# Nanobody mutants against a SpoVG family protein

The target was a SpoVG family protein from Eisenbacteria bacterium: MKITEIRMFLCDDTKLKATLSLTLEDQFVIKGIKVIEGRQGLFLAMPSRRKEDGTYEDICHPVNKETRDYFEQTVLEHYKERREGRGSGNRRPSEDDHSSPAPPA

The starting nanobody, numbered sequentially like the target rather than by an antibody scheme, was: EVQLVESGGGLVQPGGSLRLSCAASGGSSNIYAMGWFRQAPGKEREFVAAIVLFNGDTAYADSVKGRFTISADNSKNTAYLQMNSLKPEDTAVYYCAKYGWGKYSDWGQGTLVTVSS

Structure prediction before any mutation:
């Protein structure tokens, strides 16, 4: 299962560094993935919800170590490139009068 | 792999308090959330409380809301469960686990809490 597109929104938080969506095989999109700063560096959290019994449940997730590693490596390399490119000033100046800061997820 | 070790269990009278600790050691994995579960004799393991480490969000089972407080100290890789106003129904082996990639995992061996007169 191949990642074919990443759409990433960088965050100004000390712990939550980005939110993003992944397109798989040019066919399926997962939204709400997070890049988080942990004690041992950055890692991914899948979209999750709180169930009625109070426990957390990922809405979707990889089921084996190879795929978890592939997702993390691919996303974290993209994050690094975005932070470096963002620092190089490649942002386009576009203005909508009523644009809301609702990030694409 | 993360090693989780629970401590702080013991015998306490109804209305008393205990503080459980879950220390995480070993391994290189980051932890998204930590949770406490309990299992009384003859019953299925049930959820007690969880905390999301990066933002401090907490969740509690209805049976312990207002009496139990979960907290974490990320500098020590430790989660705590403060249990107040204990009842005989709280008697169980208490387990901690980490949450990530769709499941709770790396369960500790458990610590026994007995609430009786």
């Amino acid at each position: 299962m191949k990642i074919t597109e990443i759409r990433m929104f960088l965050c100004d938080d000390t712990k939550l560094k980005a939110t993003l969506s992944l397109t798989l095989e040019d066919q399926f999109v997962i939204k709400g993935i997070k890049v988080i700063e942990g004690r041992q560096g950055l890692f991914l959290a899948m979209p999750s919800r709180r169930k009625e019994d109070g426990t957390y449940e990922d809405i979707c997730h990889p089921v084996n170590k190879e795929t978890r590693d592939y997702f993390e490596q691919t996303v974290l390399e993209h994050y690094k490139e975005r932070r470096e490119g963002r620092g190089s000033g490649n942002r386009r100046p576009s203005e909508d009068d009523h644009s809301s800061p609702a990030p694409p997820a | 792999e993360v090693q989780l070790v629970e401590s702080g269990g013991g015998l306490v009278q109804p209305g008393g308090s205990l503080r459980l600790s879950c220390a995480a050691s070993g391994g290189s994995s980051n932890i998204y959330a930590m949770g406490w579960f309990r299992q009384a004799p003859g019953k299925e393991r049930e959820f007690v409380a969880a905390i999301v480490l990066f933002n401090g969000d907490t969740a509690y089972a209805d049976s312990v809301k207002g009496r139990f407080t979960i907290s974490a100290d990320n500098s020590k890789n430790t989660a705590y469960l403060q249990m107040n106003s204990l009842k005989p129904e709280d008697t169980a082996v208490y387990y901690c686990a980490k949450y990530g990639w769709g499941k709770y995992s790396d369960w500790g061996q458990g610590t026994l809490v007995t609430v009786s007169s």

All structures and binding changes here came from computational predictions, not from measurements.

1. The first mutant changed the nanobody's tyrosine 32 to arginine. This CDR1 ring lay against the target's Ile36, Phe43 and Ala45. Next to the starting design, which served as the template, the mutant was predicted to bind worse. No reliable pose emerged, but in this setting arginine may not have repaid the lost ring packing.

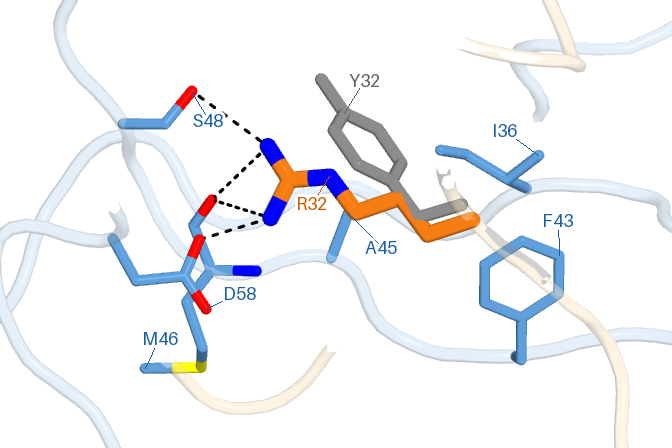
Tyrosine 32 to arginine, with the old side chain in gray, the new in orange, and target residues including Ile36, Phe43 and Asp58 in blue. Dashes in these pictures mark polar contacts in a single prediction; the text goes by what most predictions agree on, which may be fewer bonds.

2. Isoleucine 31 to leucine altered a CDR1 residue that only grazed the target's Phe43. Predicted affinity fell relative to the template. The mutant could not be placed confidently, and so faint a contact did not explain the loss.

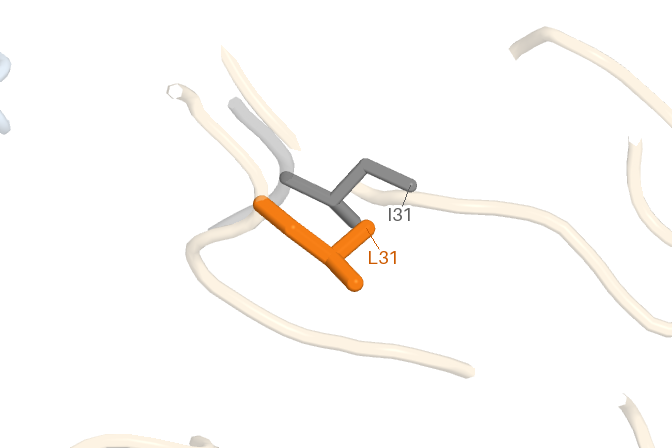
Isoleucine 31 to leucine, with no target residue near enough to draw.

3. Asparagine 30 to arginine replaced a CDR1 residue that touched the target's Gly38, Gln40 and Phe43 and hydrogen-bonded to the backbone of Arg39, Gln40 and Gly41. With this modification, computed affinity dropped. The pose was uncertain, but a long arginine probably could not reproduce the short amide's bonds to that loop.

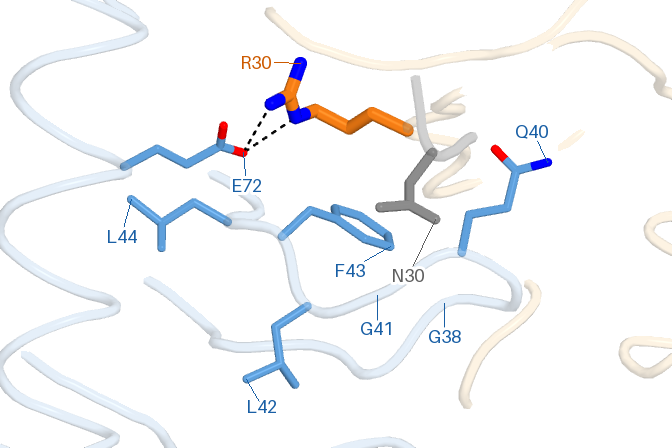
Asparagine 30 to arginine, beside the target's Gln40, Gly41 and Phe43.

4. This mutant combined serine 28 to glycine, asparagine 30 to arginine and alanine 50 to valine. Besides loop-binding Asn30, it replaced residues that brushed the target's Gln40 and packed against its Tyr56, respectively. Its predicted affinity trailed the template's by far. No dependable pose resulted. Since Arg30 alone had cost less, the other changes likely added to the damage.

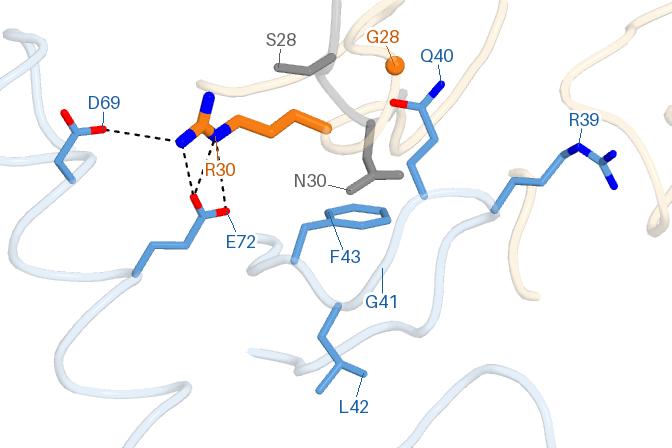
Asparagine 30 to arginine and serine 28 to glycine, near the target's Arg39, Gln40 and Phe43.

5. Serine 28 to threonine and serine 29 to aspartate changed CDR1 residues at the fringe of the target's Gln40. When they were modeled, the complex was about as stable as before, and the template was kept. Both new residues remained peripheral, which probably explained the tolerance, although backbone hydrogen bonds from the nanobody's Gly27 and Trp101 disappeared.

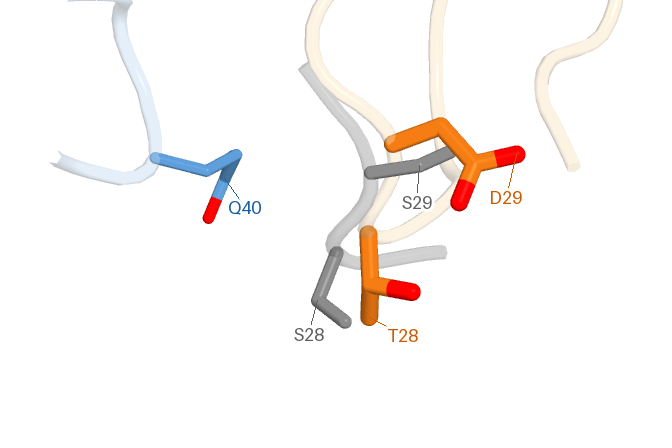
Serine 28 to threonine and serine 29 to aspartate, by the target's Gln40.

6. Next came tyrosine 32 to asparagine, phenylalanine 54 to serine and lysine 103 to phenylalanine. Tyr32 covered the target's Phe43 patch, Phe54 in CDR2 rested on its Lys15, Leu16, Lys34 and Ile36, and Lys103 in CDR3 sat near its like-charged Arg68. In short, the prediction was far worse. No trustworthy pose was found, but trading both rings for small polar groups plausibly sacrificed much packing.

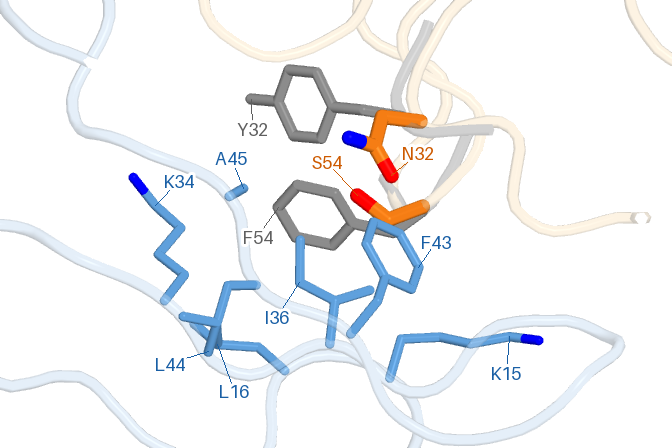
Phenylalanine 54 to serine and tyrosine 32 to asparagine, overlaid on the template's pose near the target's Leu16, Ile36 and Phe43.

7. Serine 28 to leucine and aspartate 57 to serine altered residues that skimmed the target's Gln40 and Tyr56, respectively. Next to the template, this mutant was expected to bind worse. Its placement was unresolved, and those marginal contacts offered no explanation.

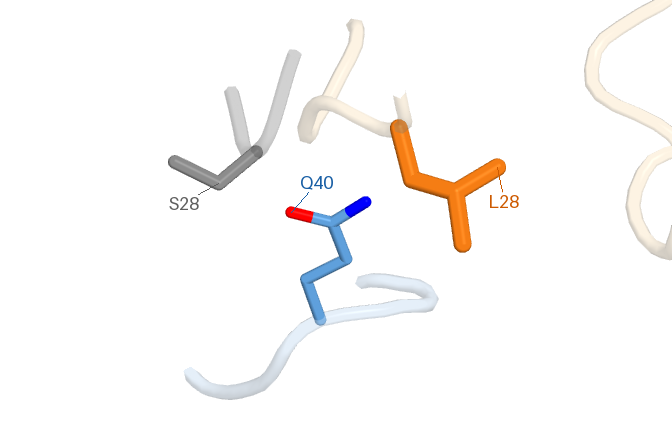
Serine 28 to leucine, overlaid on the template's pose beside the target's Gln40.

8. Tyrosine 32 to alanine was paired with alanine 59 to tryptophan. Tyr32 lay on the target's Phe43 patch, and Ala59 in CDR2 nestled against its Arg50, Gly54 and Tyr56. Predicted affinity fell sharply. With no reliable pose, lost packing at 32 and crowding at 59 were both possible causes.

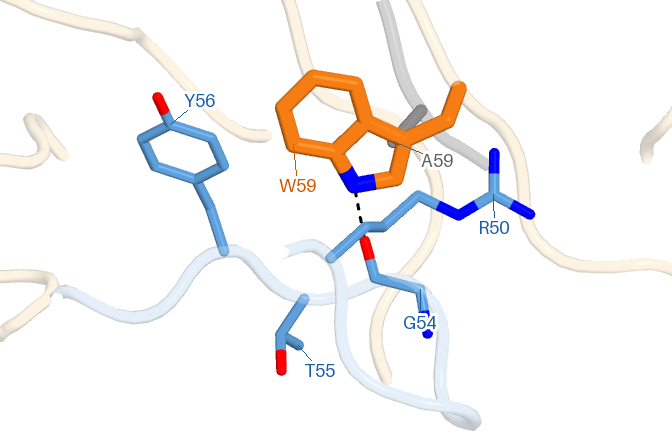
Alanine 59 to tryptophan, against the target's Arg50, Gly54 and Tyr56.

9. Threonine 58 to aspartate changed a CDR2 residue whose backbone hydrogen-bonded to the target's Arg50. Computed affinity held roughly steady, and the template stayed. The aspartate only brushed the target's Arg50 and Tyr56, forming no salt bridge. The old bond vanished, as did the nanobody's Gly27 bond and Lys103 charge clash, so losses and relief may have balanced.

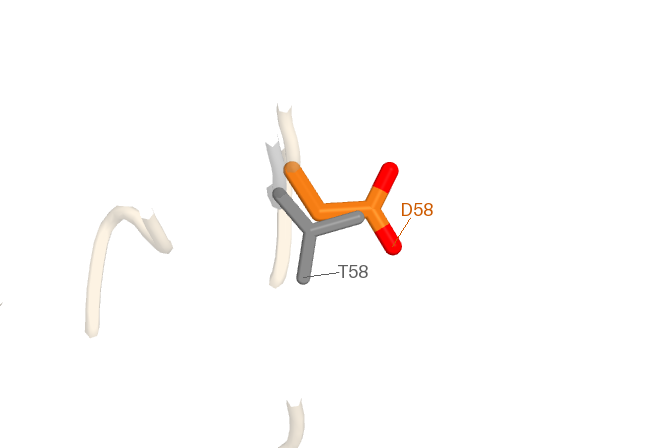
Threonine 58 to aspartate, with no target residue within drawing range.

10. Asparagine 30 to aspartate and phenylalanine 54 to valine replaced the residues lying on the target's Gln40 loop and Leu16 patch, respectively. Predicted affinity lagged far behind the template's. No pose was convincing. Aspartate cannot donate hydrogen bonds as asparagine does, and valine covers less surface than a ring, so either could have contributed.

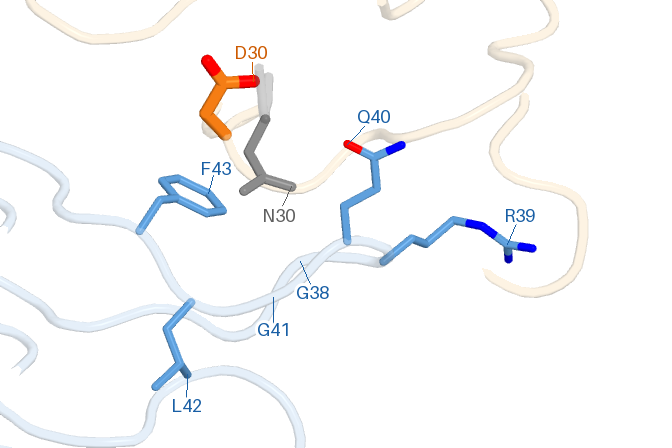
Asparagine 30 to aspartate, at the target's Arg39, Gln40 and Gly41.

11. Tyrosine 32 to asparagine and phenylalanine 54 to leucine exchanged the rings flanking the target's Ile36. The modeled complex was strongly destabilized. Its geometry was uncertain, but keeping position 54 hydrophobic was apparently not enough alongside Asn32.

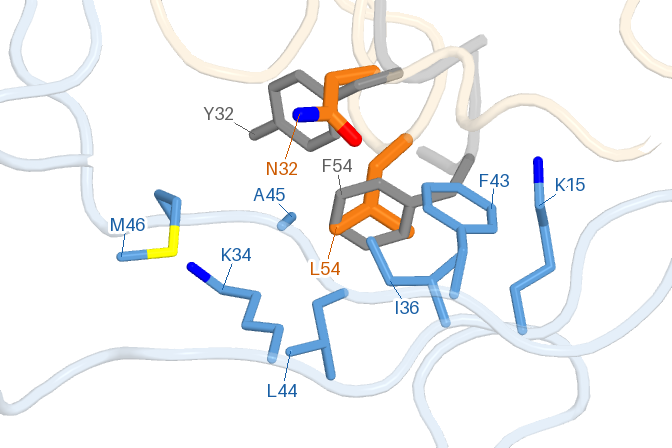
Phenylalanine 54 to leucine and tyrosine 32 to asparagine, around the target's Lys34, Ile36 and Phe43.

12. Serine 28 to leucine, at the edge of the target's Gln40, came with tyrosine 99 to tryptophan. Tyr99 in CDR3 lay along the target's Tyr56, Glu57 and Asp58, hydrogen-bonding to that aspartate's backbone and side chain. The computed verdict was much worse. No firm pose emerged. A bulkier ring lacking the hydroxyl may have fitted poorly, though Leu28 had also appeared in a weaker prediction.

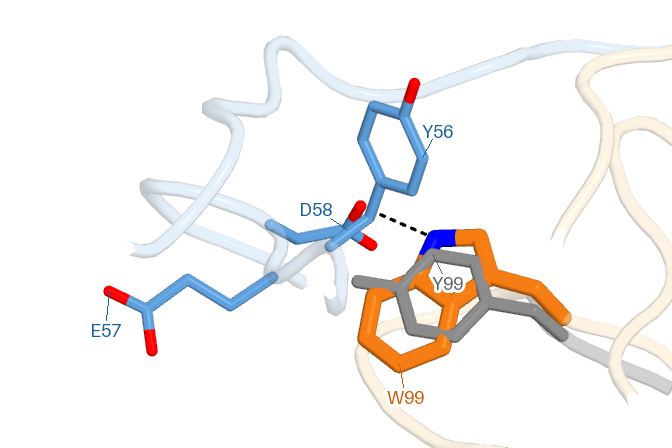
Tyrosine 99 to tryptophan, along the target's Tyr56, Glu57 and Asp58.

13. This mutant combined phenylalanine 54 to tyrosine, glycine 100 to glutamine and lysine 103 to glutamate. Phe54 covered the target's Leu16 patch, Gly100 in CDR3 made no lasting contact, and Lys103 was near the target's Arg68. The mutant was predicted to bind better and became the template. Tyr54 kept the ring's contacts, Gln100 reached the target's Phe43 and hydrogen-bonded to its Leu44 backbone, and Glu103 merely grazed Arg68. The new bond and relieved repulsion may have outweighed Asn30's lost contacts with the target's Gly38 and Gly41, but no change was tested alone.

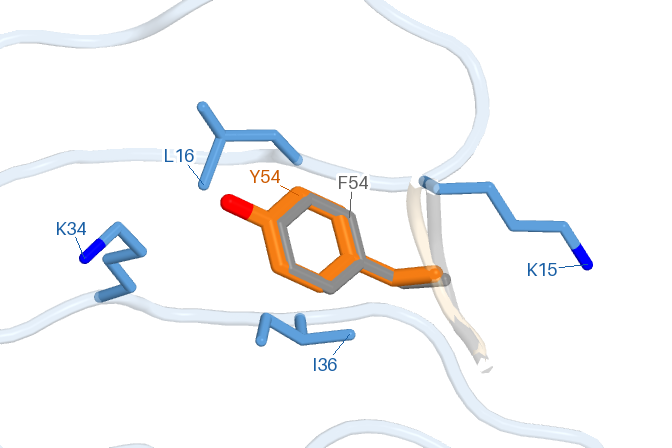
Phenylalanine 54 to tyrosine, among the target's Lys15, Leu16, Lys34 and Ile36.

14. Alanine 33 to isoleucine changed a CDR1 residue with no consistent target contact. Predicted affinity rose, making this the new template. Ile33 packed on the target's Tyr56, probably filling space that a methyl group could not. The nanobody's Asn30 regained its lost contacts, while Tyr54, Tyr99 and Gln100 gave up some of theirs.

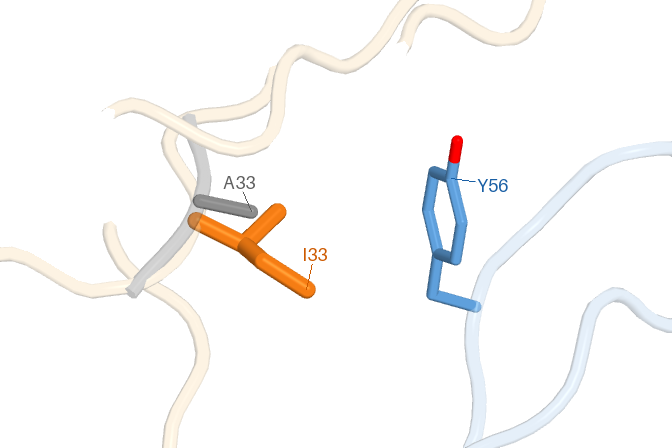
Alanine 33 to isoleucine, beside the target's Tyr56.

15. Asparagine 30 to isoleucine, isoleucine 31 to methionine and tyrosine 54 to tryptophan came together. Asn30 held the target's Gln40 loop, Ile31 brushed its Phe43, and Tyr54 rested on its Lys15 and Ile36. Computed affinity dropped steeply. Ile30 made no stable contact, Met31 stayed marginal, Trp54 lay on the target's Leu16, Lys34 and Ile36, and the nanobody's Tyr32 left Ile36. Losing the loop hydrogen bonds was a likely, though unisolated, cause.

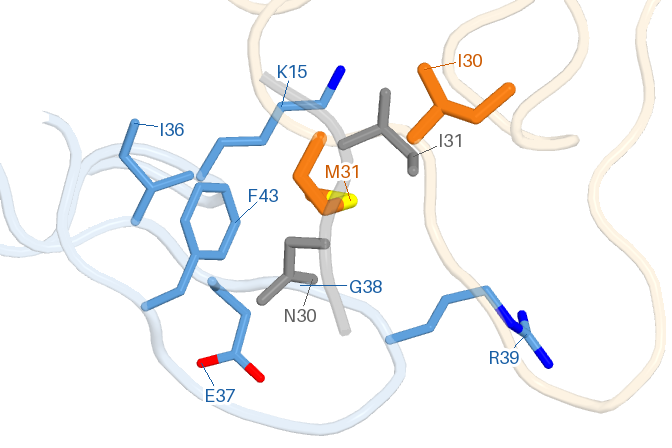
Asparagine 30 to isoleucine and isoleucine 31 to methionine, with the template overlaid on the mutant's pose near the target's Gly38, Arg39 and Phe43.

16. Tryptophan 101 to aspartate replaced a CDR3 ring that packed against the target's Leu44, Met46, Pro62, Arg68 and Glu72, while its backbone bonded to Asp58 and His61. Predicted affinity fell far short of the template's. The aspartate kept the His61 bond and formed a salt bridge with Arg68, but the packing vanished, along with Gln100's bond to the target's Leu44. An ion pair apparently could not replace so much buried surface.

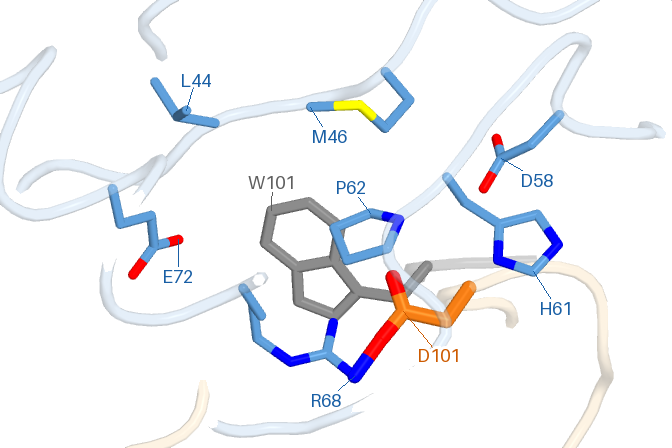
Tryptophan 101 to aspartate, among the target's Leu44, Met46, Pro62 and Arg68.

17. Asparagine 30 to arginine was tried on the current template, where Asn30 still bonded to the target's Arg39, Gln40 and Gly41 backbone. The modeled complex was destabilized. Arg30 touched the target's Phe43 and formed a salt bridge with its Glu72, which seemingly did not compensate for abandoning the loop.

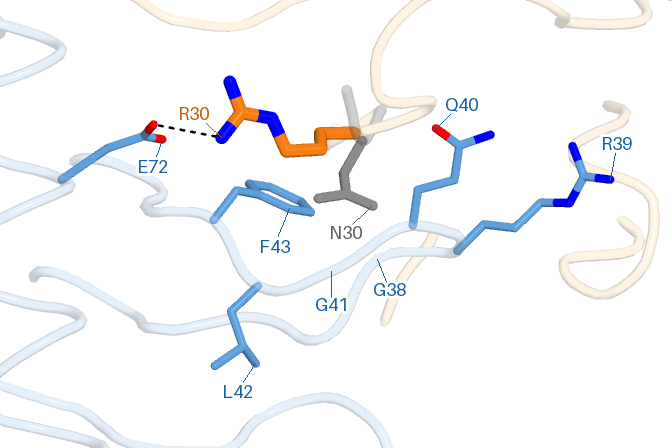
Asparagine 30 to arginine, near the target's Gln40, Phe43 and Glu72.

18. Asparagine 30 to tyrosine put a ring in place of the same loop-binding amide. In a word, the prediction was worse. Tyr30 packed on the target's Phe43 and hydrogen-bonded to its Glu72, but also lacked the loop bonds, again suggesting that these mattered more.

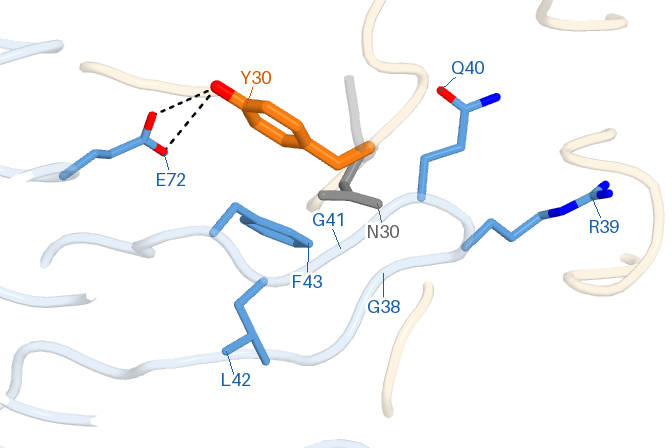
Asparagine 30 to tyrosine, near the target's Gln40, Phe43 and Glu72.

19. Tyrosine 32 to arginine was combined with valine 52 to isoleucine. Tyr32 lay on the target's Ile36, Phe43 and Ala45, and Val52 in CDR2 on its Tyr56. The mutant was predicted to bind better than the template and replaced it. Arg32 kept the Phe43 and Ala45 packing, hydrogen-bonded to the target's Met46 backbone and formed a salt bridge with its Asp58. Ile52 stayed on Tyr56, while the nanobody's Ala59 left the target's Gly54. Because Arg32 alone had fared worse in mutant 1, its acceptance probably depended on Ile52 or the intervening changes.

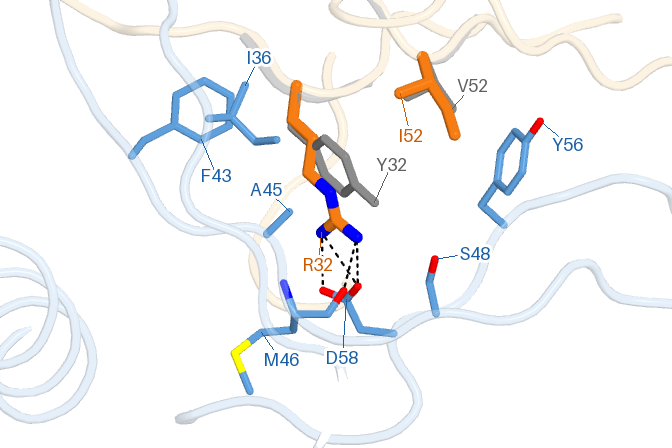
Tyrosine 32 to arginine and valine 52 to isoleucine, near the target's Phe43, Met46, Tyr56 and Asp58.

Mutant 19 was the best design, with a confidently modeled interface and far better predicted binding than the start. It carried Arg32, Ile33, Ile52, Tyr54, Gln100 and Glu103: EVQLVESGGGLVQPGGSLRLSCAASGGSSNIRIMGWFRQAPGKEREFVAAIILYNGDTAYADSVKGRFTISADNSKNTAYLQMNSLKPEDTAVYYCAKYQWGEYSDWGQGTLVTVSS

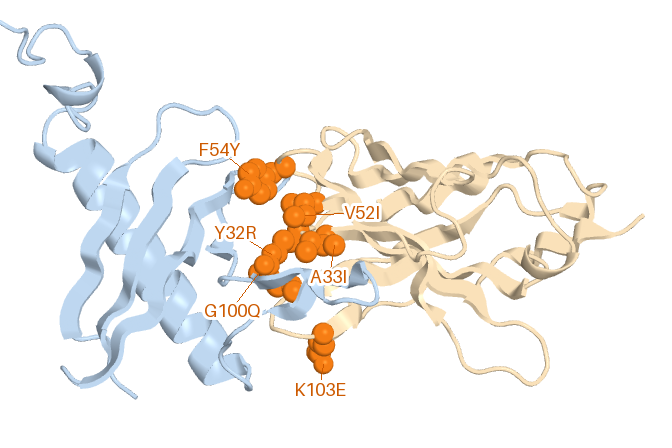
The whole final complex, with the target pale blue, the nanobody pale orange, and side chains differing from the start as orange spheres.

The predictions favored a nanobody with Asn30, whose short amide bonded to the target's Arg39–Gly41 backbone, and Trp101, whose large ring lay against the target's Leu44, Met46 and Pro62. They favored aliphatic side chains at 33 and 52 around the target's Tyr56, most clearly Ile33. With less certainty, since these positions changed only in combinations, they favored Tyr99 along the target's Asp58, a phenylalanine or tyrosine at 54, a hydrogen-bonding glutamine at 100, small residues at 50 and 59, and no positive charge at 103 near the target's Arg68. Position 32 appeared to need a side chain large enough to cover the target's Phe43 and Ala45, with arginine favored only in the later combination. The predictions argued against shrinking 32 or 54, and against trading Asn30's hydrogen bonds or Trp101's packing for a salt bridge.